# Nanobody variants against a BadM/Rrf2 family transcriptional regulator

The target was a BadM/Rrf2 family transcriptional regulator from Alphaproteobacteria.

Target sequence: MRLTQFTDFGLRALMRLAGAPDRAFATAELAREFGISRHHLAKVVARLASAGLVRTRRGGGGGLSLARPPEKITLGEVVRLLEADQALVECFATTGGGCTLLPDCRLKGRLARAEIAFLAELDRSTLADCAWKPRTA

Starting nanobody, numbered sequentially along the chain: EVQLVESGGGVVQPGRSLRLSCAASGFTLELYLMSWVRQAPGKGLEWIGDIGLGSYTNYNPSLKSLVTISRDDSTNTLYLQMNSLRAEDTAIYYCAKAHNEDGEDSFLWGKGTLVTVSS

Predicted complex (target, then binder):
Amino acid sequence: MRLTQFTDFGLRALMRLAGAPDRAFATAELAREFGISRHHLAKVVARLASAGLVRTRRGGGGGLSLARPPEKITLGEVVRLLEADQALVECFATTGGGCTLLPDCRLKGRLARAEIAFLAELDRSTLADCAWKPRTA
Amino acid sequence: EVQLVESGGGVVQPGRSLRLSCAASGFTLELYLMSWVRQAPGKGLEWIGDIGLGSYTNYNPSLKSLVTISRDDSTNTLYLQMNSLRAEDTAIYYCAKAHNEDGEDSFLWGKGTLVTVSS
Repeated sequence: MRLTQFTDFGLRALMRLAGAPDRAFATAELAREFGISRHHLAKVVARLASAGLVRTRRGGGGGLSLARPPEKITLGEVVRLLEADQALVECFATTGGGCTLLPDCRLKGRLARAEIAFLAELDRSTLADCAWKPRTA
Repeated sequence: EVQLVESGGGVVQPGRSLRLSCAASGFTLELYLMSWVRQAPGKGLEWIGDIGLGSYTNYNPSLKSLVTISRDDSTNTLYLQMNSLRAEDTAIYYCAKAHNEDGEDSFLWGKGTLVTVSS
């Protein structure tokens, strides 16, 4: 299983917020810290906000913060959210894919169970378990 | 296309309970922050509460004991249960979906359903 860049950036942002739950972050600040474009990070933030995982404050002095306690956010639910439009193989695609082995594809069933197991393992961890802070001197 | 259709409104006696529904289409309800908001005649919008990823709920503190937000992911439907209705609960009730696009936070609104609490 390979996570998308979109999911990678979302997890990094959430881990950073979890490491400092009492402060708000400017999106530009996080973009600089991660070395990514503000536009790309803004799309990630929009997706997180649309799901209720983060809050954004409007009105010029705005910032980004967690909308839920980090100990109540599982890694599995975050990955499910951010990977919602991705399929492990062609057969899992929402369009049905081009797999000529459907519907009797024994590989599809095995890969589906593996994907479930991967996400179930991530459900054992919370964002609080992975909270991140930059090192200080 | 994204659509939100509220239903279940009508005239109801004080003290009774009422459940409003919001049928969602064009998106997977459970992946989005969904809100209930109401507007009484001649008043501004009042936030009732929301439900987000993982069924995590938040409520307006003044309404928390009187309302419950839930959803049924198999029917893609959002619910608002209201108990012990009072005349001041007369309002148009809207469901709203979080809609975030290119750094702009907003909500997509349903058409609303009117609730009239009258003896």

All structures and binding effects described here were predicted by computation, and none was measured experimentally.

## Trial 1: Leu53→Arg

Leu53→Arg, in CDR2, was predicted to weaken binding greatly relative to the starting design, which remained the baseline. The binder's leucine had packed against target Leu53, Glu77 and Leu81, while its backbone hydrogen-bonded to target Ala51 and Arg68. The variant could not be placed reliably, perhaps because a long, charged side chain did not suit this largely nonpolar patch.

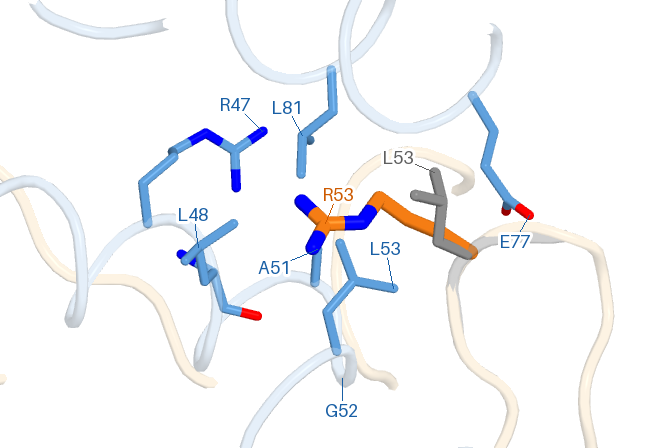
Leu53→Arg overlaid on the baseline pose, with the old side chain gray, the new one orange and target residues, including Leu53, Glu77 and Leu81, blue. Dashes in these pictures mark polar contacts in a single prediction; the discussion ignores those that don't recur across predictions.

## Trial 2: Asp105→Ile

With Asp105→Ile in CDR3, predicted affinity rose, and the variant became the baseline. Aspartate had hydrogen-bonded to target Thr56 and, through its backbone, Arg58. Isoleucine instead lay against Ala46, Ala49 and Ser50 on a target helix. Covering these small side chains with a hydrophobic group apparently outweighed losing both bonds and binder Asn100's contacts with target Ser50.

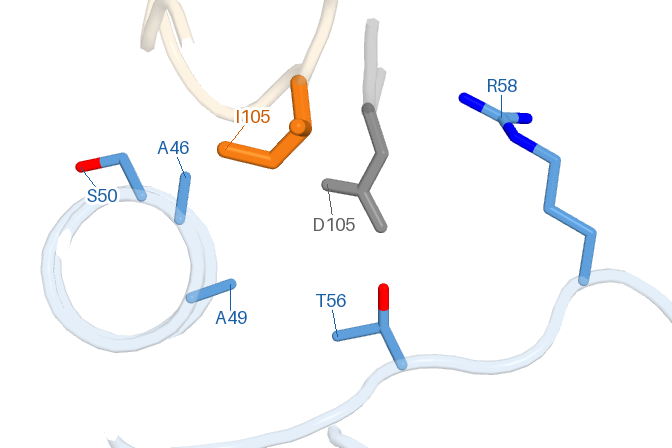
Asp105→Ile with target Ala46, Ala49, Ser50, Thr56 and Arg58.

## Trial 3: Tyr32→His and Gly103→Arg

Pairing Tyr32→His in CDR1 with Gly103→Arg in CDR3 gave much lower predicted affinity, and neither was kept. The tyrosine had rested on target Arg47, while the glycine had only grazed target Ala42, Lys43 and Ala46. No dependable model of the complex emerged. Repulsion between the new arginine and target Lys43 was one possible cause, but the two changes were not tested separately.

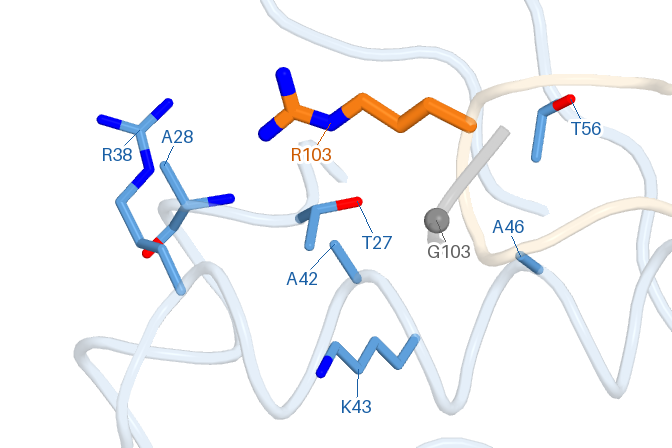
Gly103→Arg overlaid on the baseline pose near target Ala42, Lys43 and Ala46.

## Trial 4: Gly52→Ala and Tyr56→Trp

Two CDR2 changes, Gly52→Ala and Tyr56→Trp, were together predicted to strengthen binding, and both entered the baseline. Where the glycine had brushed target Ala51, alanine packed against target Gly52. Tryptophan kept the tyrosine's contacts with Arg68 and Pro69 in a target loop and also reached Lys72. The added methyl group, the broader ring or both may have improved the fit.

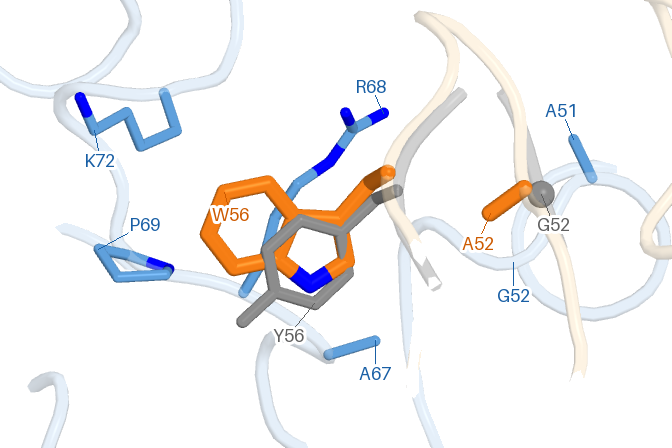
Gly52→Ala and Tyr56→Trp with target Gly52, Arg68, Pro69 and Lys72.

## Trial 5: Gly103→Ser

Predicted affinity was higher with Gly103→Ser in CDR3, which was carried forward. Glycine had made no lasting contact in the baseline, whereas serine settled against target Ala42. Binder Asn100 also gained packing with target Arg47 and Ser50 and a hydrogen bond to the latter, suggesting that the less flexible serine helped position the loop.

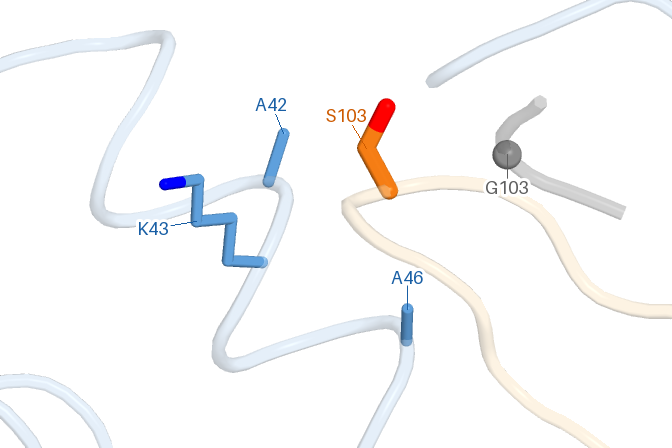
Gly103→Ser near target Ala42, Lys43 and Ala46, with the earlier binder overlaid on the new pose.

## Trial 6: Asn100→Tyr

After Asn100→Tyr in CDR3, predicted affinity fell, so asparagine stayed. It had fitted against target Ala46, Arg47 and Ser50. Tyrosine packed on target Ala46, Ala49 and Thr56, hydrogen-bonding to Thr56 and, through its backbone, Ser50. However, binder Asp102 lost its packing and salt bridge with target Lys43, and binder Ser103 left target Ala42. The ring seemed to gain its contacts at its neighbours' expense.

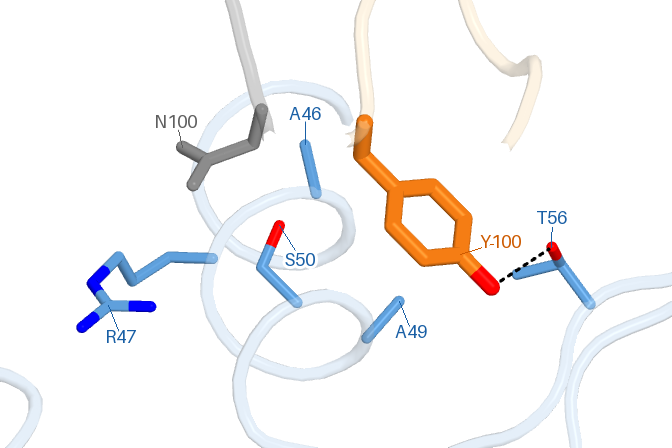
Asn100→Tyr with target Ala46, Arg47, Ala49, Ser50 and Thr56.

## Trial 7: Leu33→Arg and Leu53→Gly

Leu33→Arg in CDR1 and Leu53→Gly in CDR2 were jointly predicted to weaken binding severely, and the baseline stood. Binder Leu33 and Leu53 had formed backbone-to-backbone hydrogen bonds with target Ser50 and Ala51, respectively, and packed against the adjoining surface. The variant's binding position was uncertain. Losing two central hydrophobic side chains probably mattered, though the share of each was unknown.

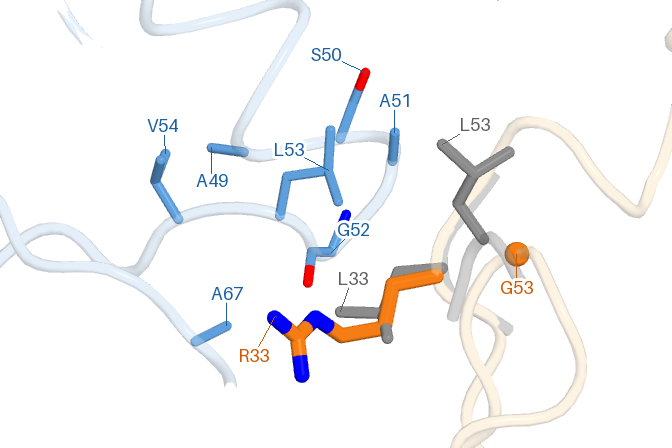
Leu33→Arg and Leu53→Gly overlaid on the baseline pose near target Ser50, Ala51, Gly52 and Leu53.

## Trial 8: Trp56→Tyr and Asp102→Trp

When Trp56→Tyr in CDR2 accompanied Asp102→Trp in CDR3, predicted affinity fell sharply, and both were dropped. Tyrosine still touched target Arg68 and Pro69 but no longer Lys72. Binder Trp102 found no stable contact to replace the salt bridge with target Lys43, and binder Asn100 and Ser103 also lost contacts. The missing charge pair plausibly contributed, although its effect was not isolated.

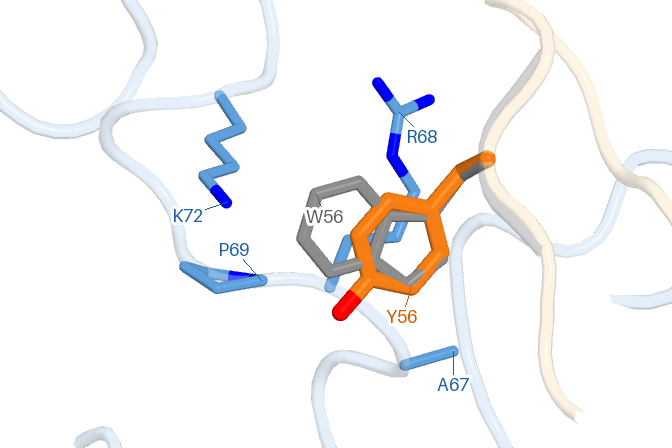
Trp56→Tyr with target Ala67, Arg68, Pro69 and Lys72.

## Trial 9: Leu53→Met

Leu53→Met in CDR2 gave lower predicted affinity and was not kept. Methionine preserved both backbone hydrogen bonds and the packing against target Ala51, Leu53, Glu77 and Leu81, so the contacts did not explain the difference.

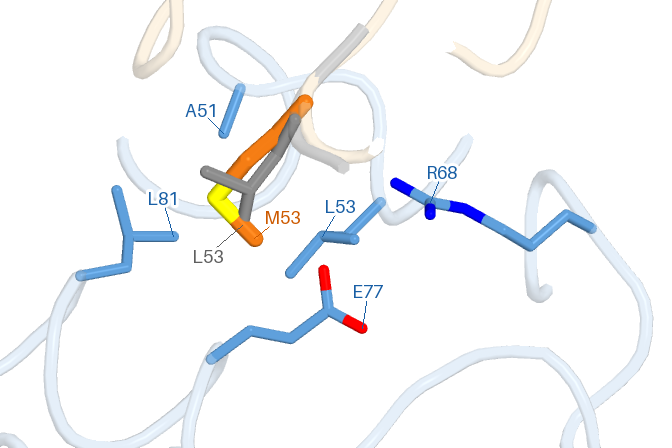
Leu53→Met with target Ala51, Leu53, Arg68, Glu77 and Leu81.

## Trial 10: Ser103→Leu

The CDR3 change Ser103→Leu was predicted to weaken binding, leaving the baseline as it was. Leucine touched target Ala42 as serine had, but binder Asn100 lost target Arg47, and binder Asp102 lost its packing and salt bridge with target Lys43. The extra bulk may have displaced the loop.

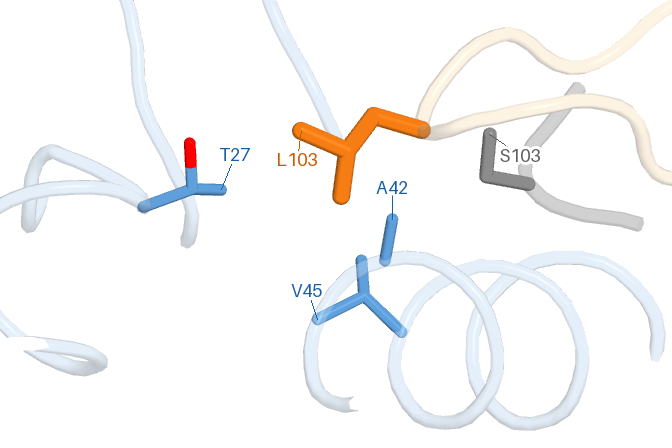
Ser103→Leu near target Thr27, Ala42 and Val45, with the earlier binder overlaid on the new pose.

## Trial 11: Gly54→Gln and Ile105→Trp

With Gly54→Gln in CDR2 and Ile105→Trp in CDR3, predicted affinity was far lower, and the pair was discarded. Glutamine, like glycine, only skimmed target Arg68 and Glu77. Tryptophan kept target Ala49 and hydrogen-bonded to Thr56, but gave up Ala46. In CDR2, Ala52 parted from target Gly52, and binder Leu53 lost its hydrogen bond to target Ala51 and its packing on Glu77. Either larger residue could have shifted the binder.

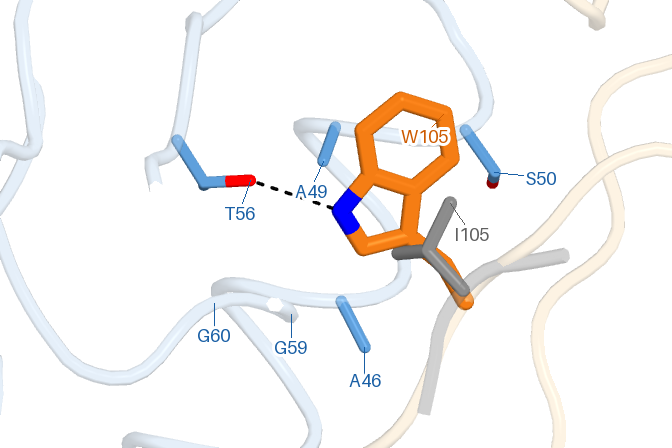
Ile105→Trp with target Ala46, Ala49, Ser50 and Thr56.

## Trial 12: Ile105→Asn

Predicted affinity fell with Ile105→Asn in CDR3, so isoleucine was retained. Asparagine made no persistent contact where isoleucine had covered target Ala46 and Ala49, and binder Asn100, Asp102 and Ser103 each lost some packing. Like the earlier comparison with aspartate, this suggested that the alanine patch preferred a nonpolar partner.

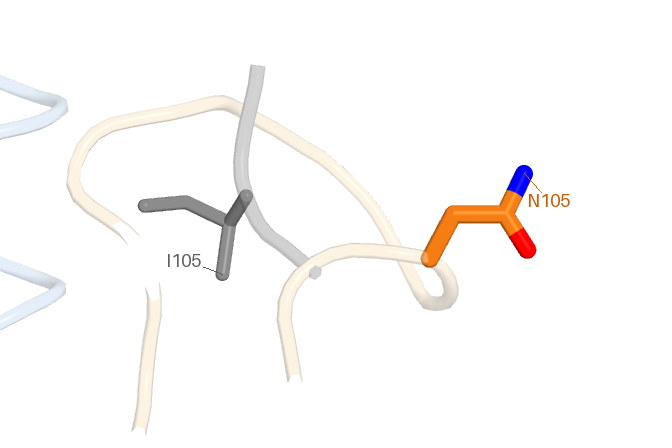
Ile105→Asn, with the earlier binder overlaid on the new pose and no target residue near enough to draw.

## Trial 13: Tyr32→Gln

Tyr32→Gln in CDR1 was predicted to weaken binding markedly and was set aside. The ring had lain against target Arg47 and Ser50, whereas glutamine scarcely reached Ser50 and Ala51. Binder Leu31 lost its backbone hydrogen bond to target Arg47. Binder Asn100 also left Arg47 and traded its hydrogen bond with target Ser50 for one to the backbone of Ala46. The flat ring appeared to support this surrounding network.

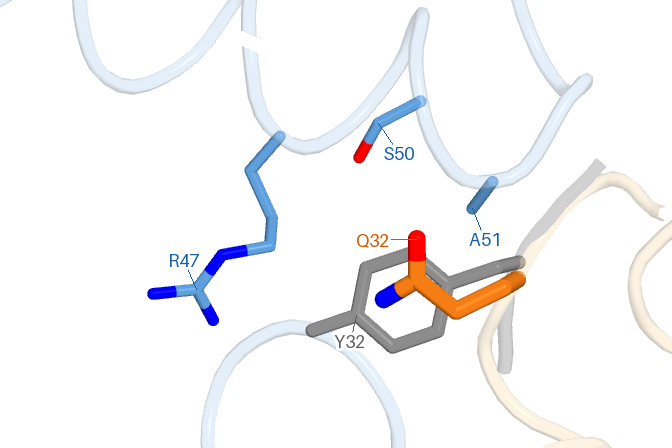
Tyr32→Gln with target Arg47, Ser50 and Ala51.

## Trial 14: Trp56→Val

Following Trp56→Val in CDR2, predicted affinity fell steeply, and tryptophan stayed. The variant had no reliable bound orientation. Both tyrosine and tryptophan had covered target Arg68 and Pro69, and valine was probably too short and narrow to do so.

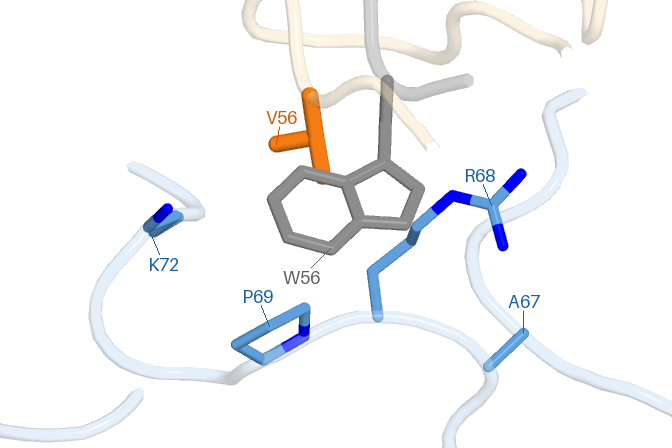
Trp56→Val with target Ala67, Arg68, Pro69 and Lys72.

## Trial 15: Leu33→Gln

Predicted affinity was much lower with Leu33→Gln in CDR1, which was not adopted. Glutamine retained the backbone hydrogen bond with target Ser50 and the packing on Gly52, so local contacts offered no explanation. Farther away, binder Asn100 lost target Arg47 and binder Asp102 lost target Lys43. A polar amide in place of leucine may have unsettled CDR3 indirectly.

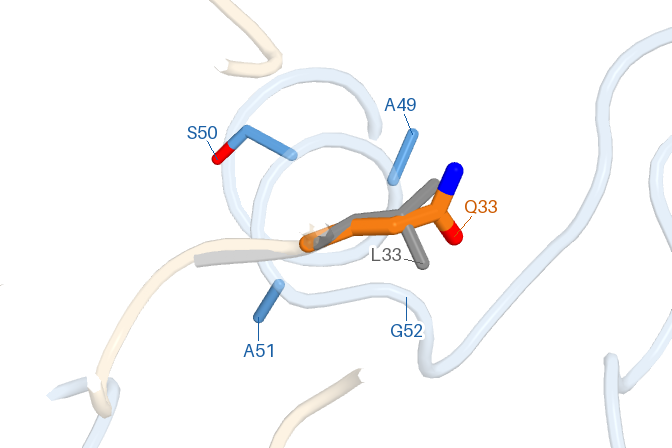
Leu33→Gln with target Ala49, Ser50, Ala51 and Gly52.

## Trial 16: Asn100→Arg and Ile105→Leu

Combining Asn100→Arg and Ile105→Leu in CDR3 was predicted to weaken binding greatly, and the baseline was kept. Of the asparagine's target partners, arginine retained only Ala46, while leucine merely grazed target Ala49 and Ser50. Binder Asp102 and Ser103 lost their contacts too. Either arginine's length and charge or leucine's different branching could have been responsible.

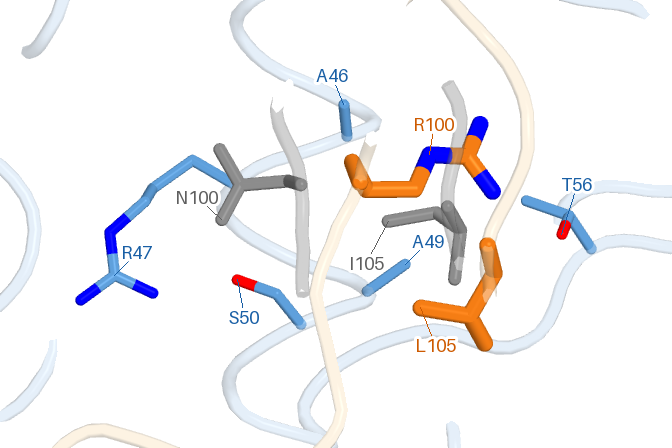
Asn100→Arg and Ile105→Leu with target Ala46, Arg47, Ala49 and Ser50.

## Gly52→Ala, Tyr56→Trp, Gly103→Ser and Asp105→Ile combined

The best design overall was the baseline set in trial 5. It carried these four changes, and its predicted affinity was far higher than that of the starting nanobody.

Final sequence: EVQLVESGGGVVQPGRSLRLSCAASGFTLELYLMSWVRQAPGKGLEWIGDIALGSWTNYNPSLKSLVTISRDDSTNTLYLQMNSLRAEDTAIYYCAKAHNEDSEISFLWGKGTLVTVSS

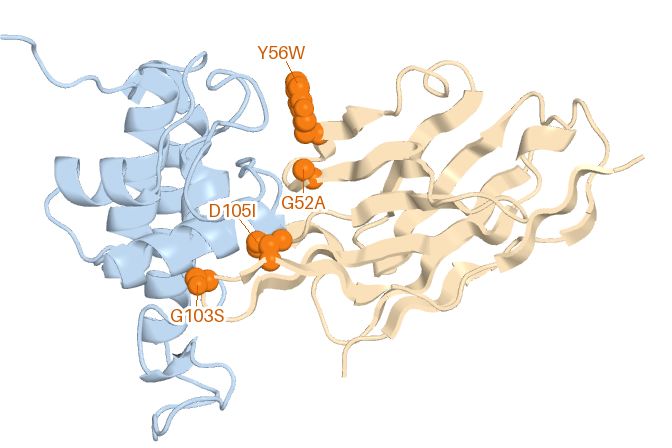
The whole final complex, with the target pale blue, the binder pale orange and side chains that differ from the start as orange spheres.

The predictions favored a binder that covered the target helix from Ala42 to Ala51, the patch around target Leu53 and Leu81, and the loop bearing Arg68 and Pro69. In the binder's CDR1 and CDR2, that meant leucines at 33 and 53, tyrosine at 32 and a large aromatic ring at 56, with the best result from Trp56 alongside Ala52. In CDR3, they favored compact polar residues at 100 and 103 (asparagine and serine), aspartate at 102 facing target Lys43, and hydrophobic isoleucine at 105 over target Ala46 and Ala49.

The predictions disfavored polar or charged replacements for the two leucines, loss of either aromatic ring, a polar residue at 105, and extra bulk at 100 or 103. Even changes that kept or added contacts of their own gave lower predicted affinity when neighbouring CDR3 residues lost their hold on target Lys43.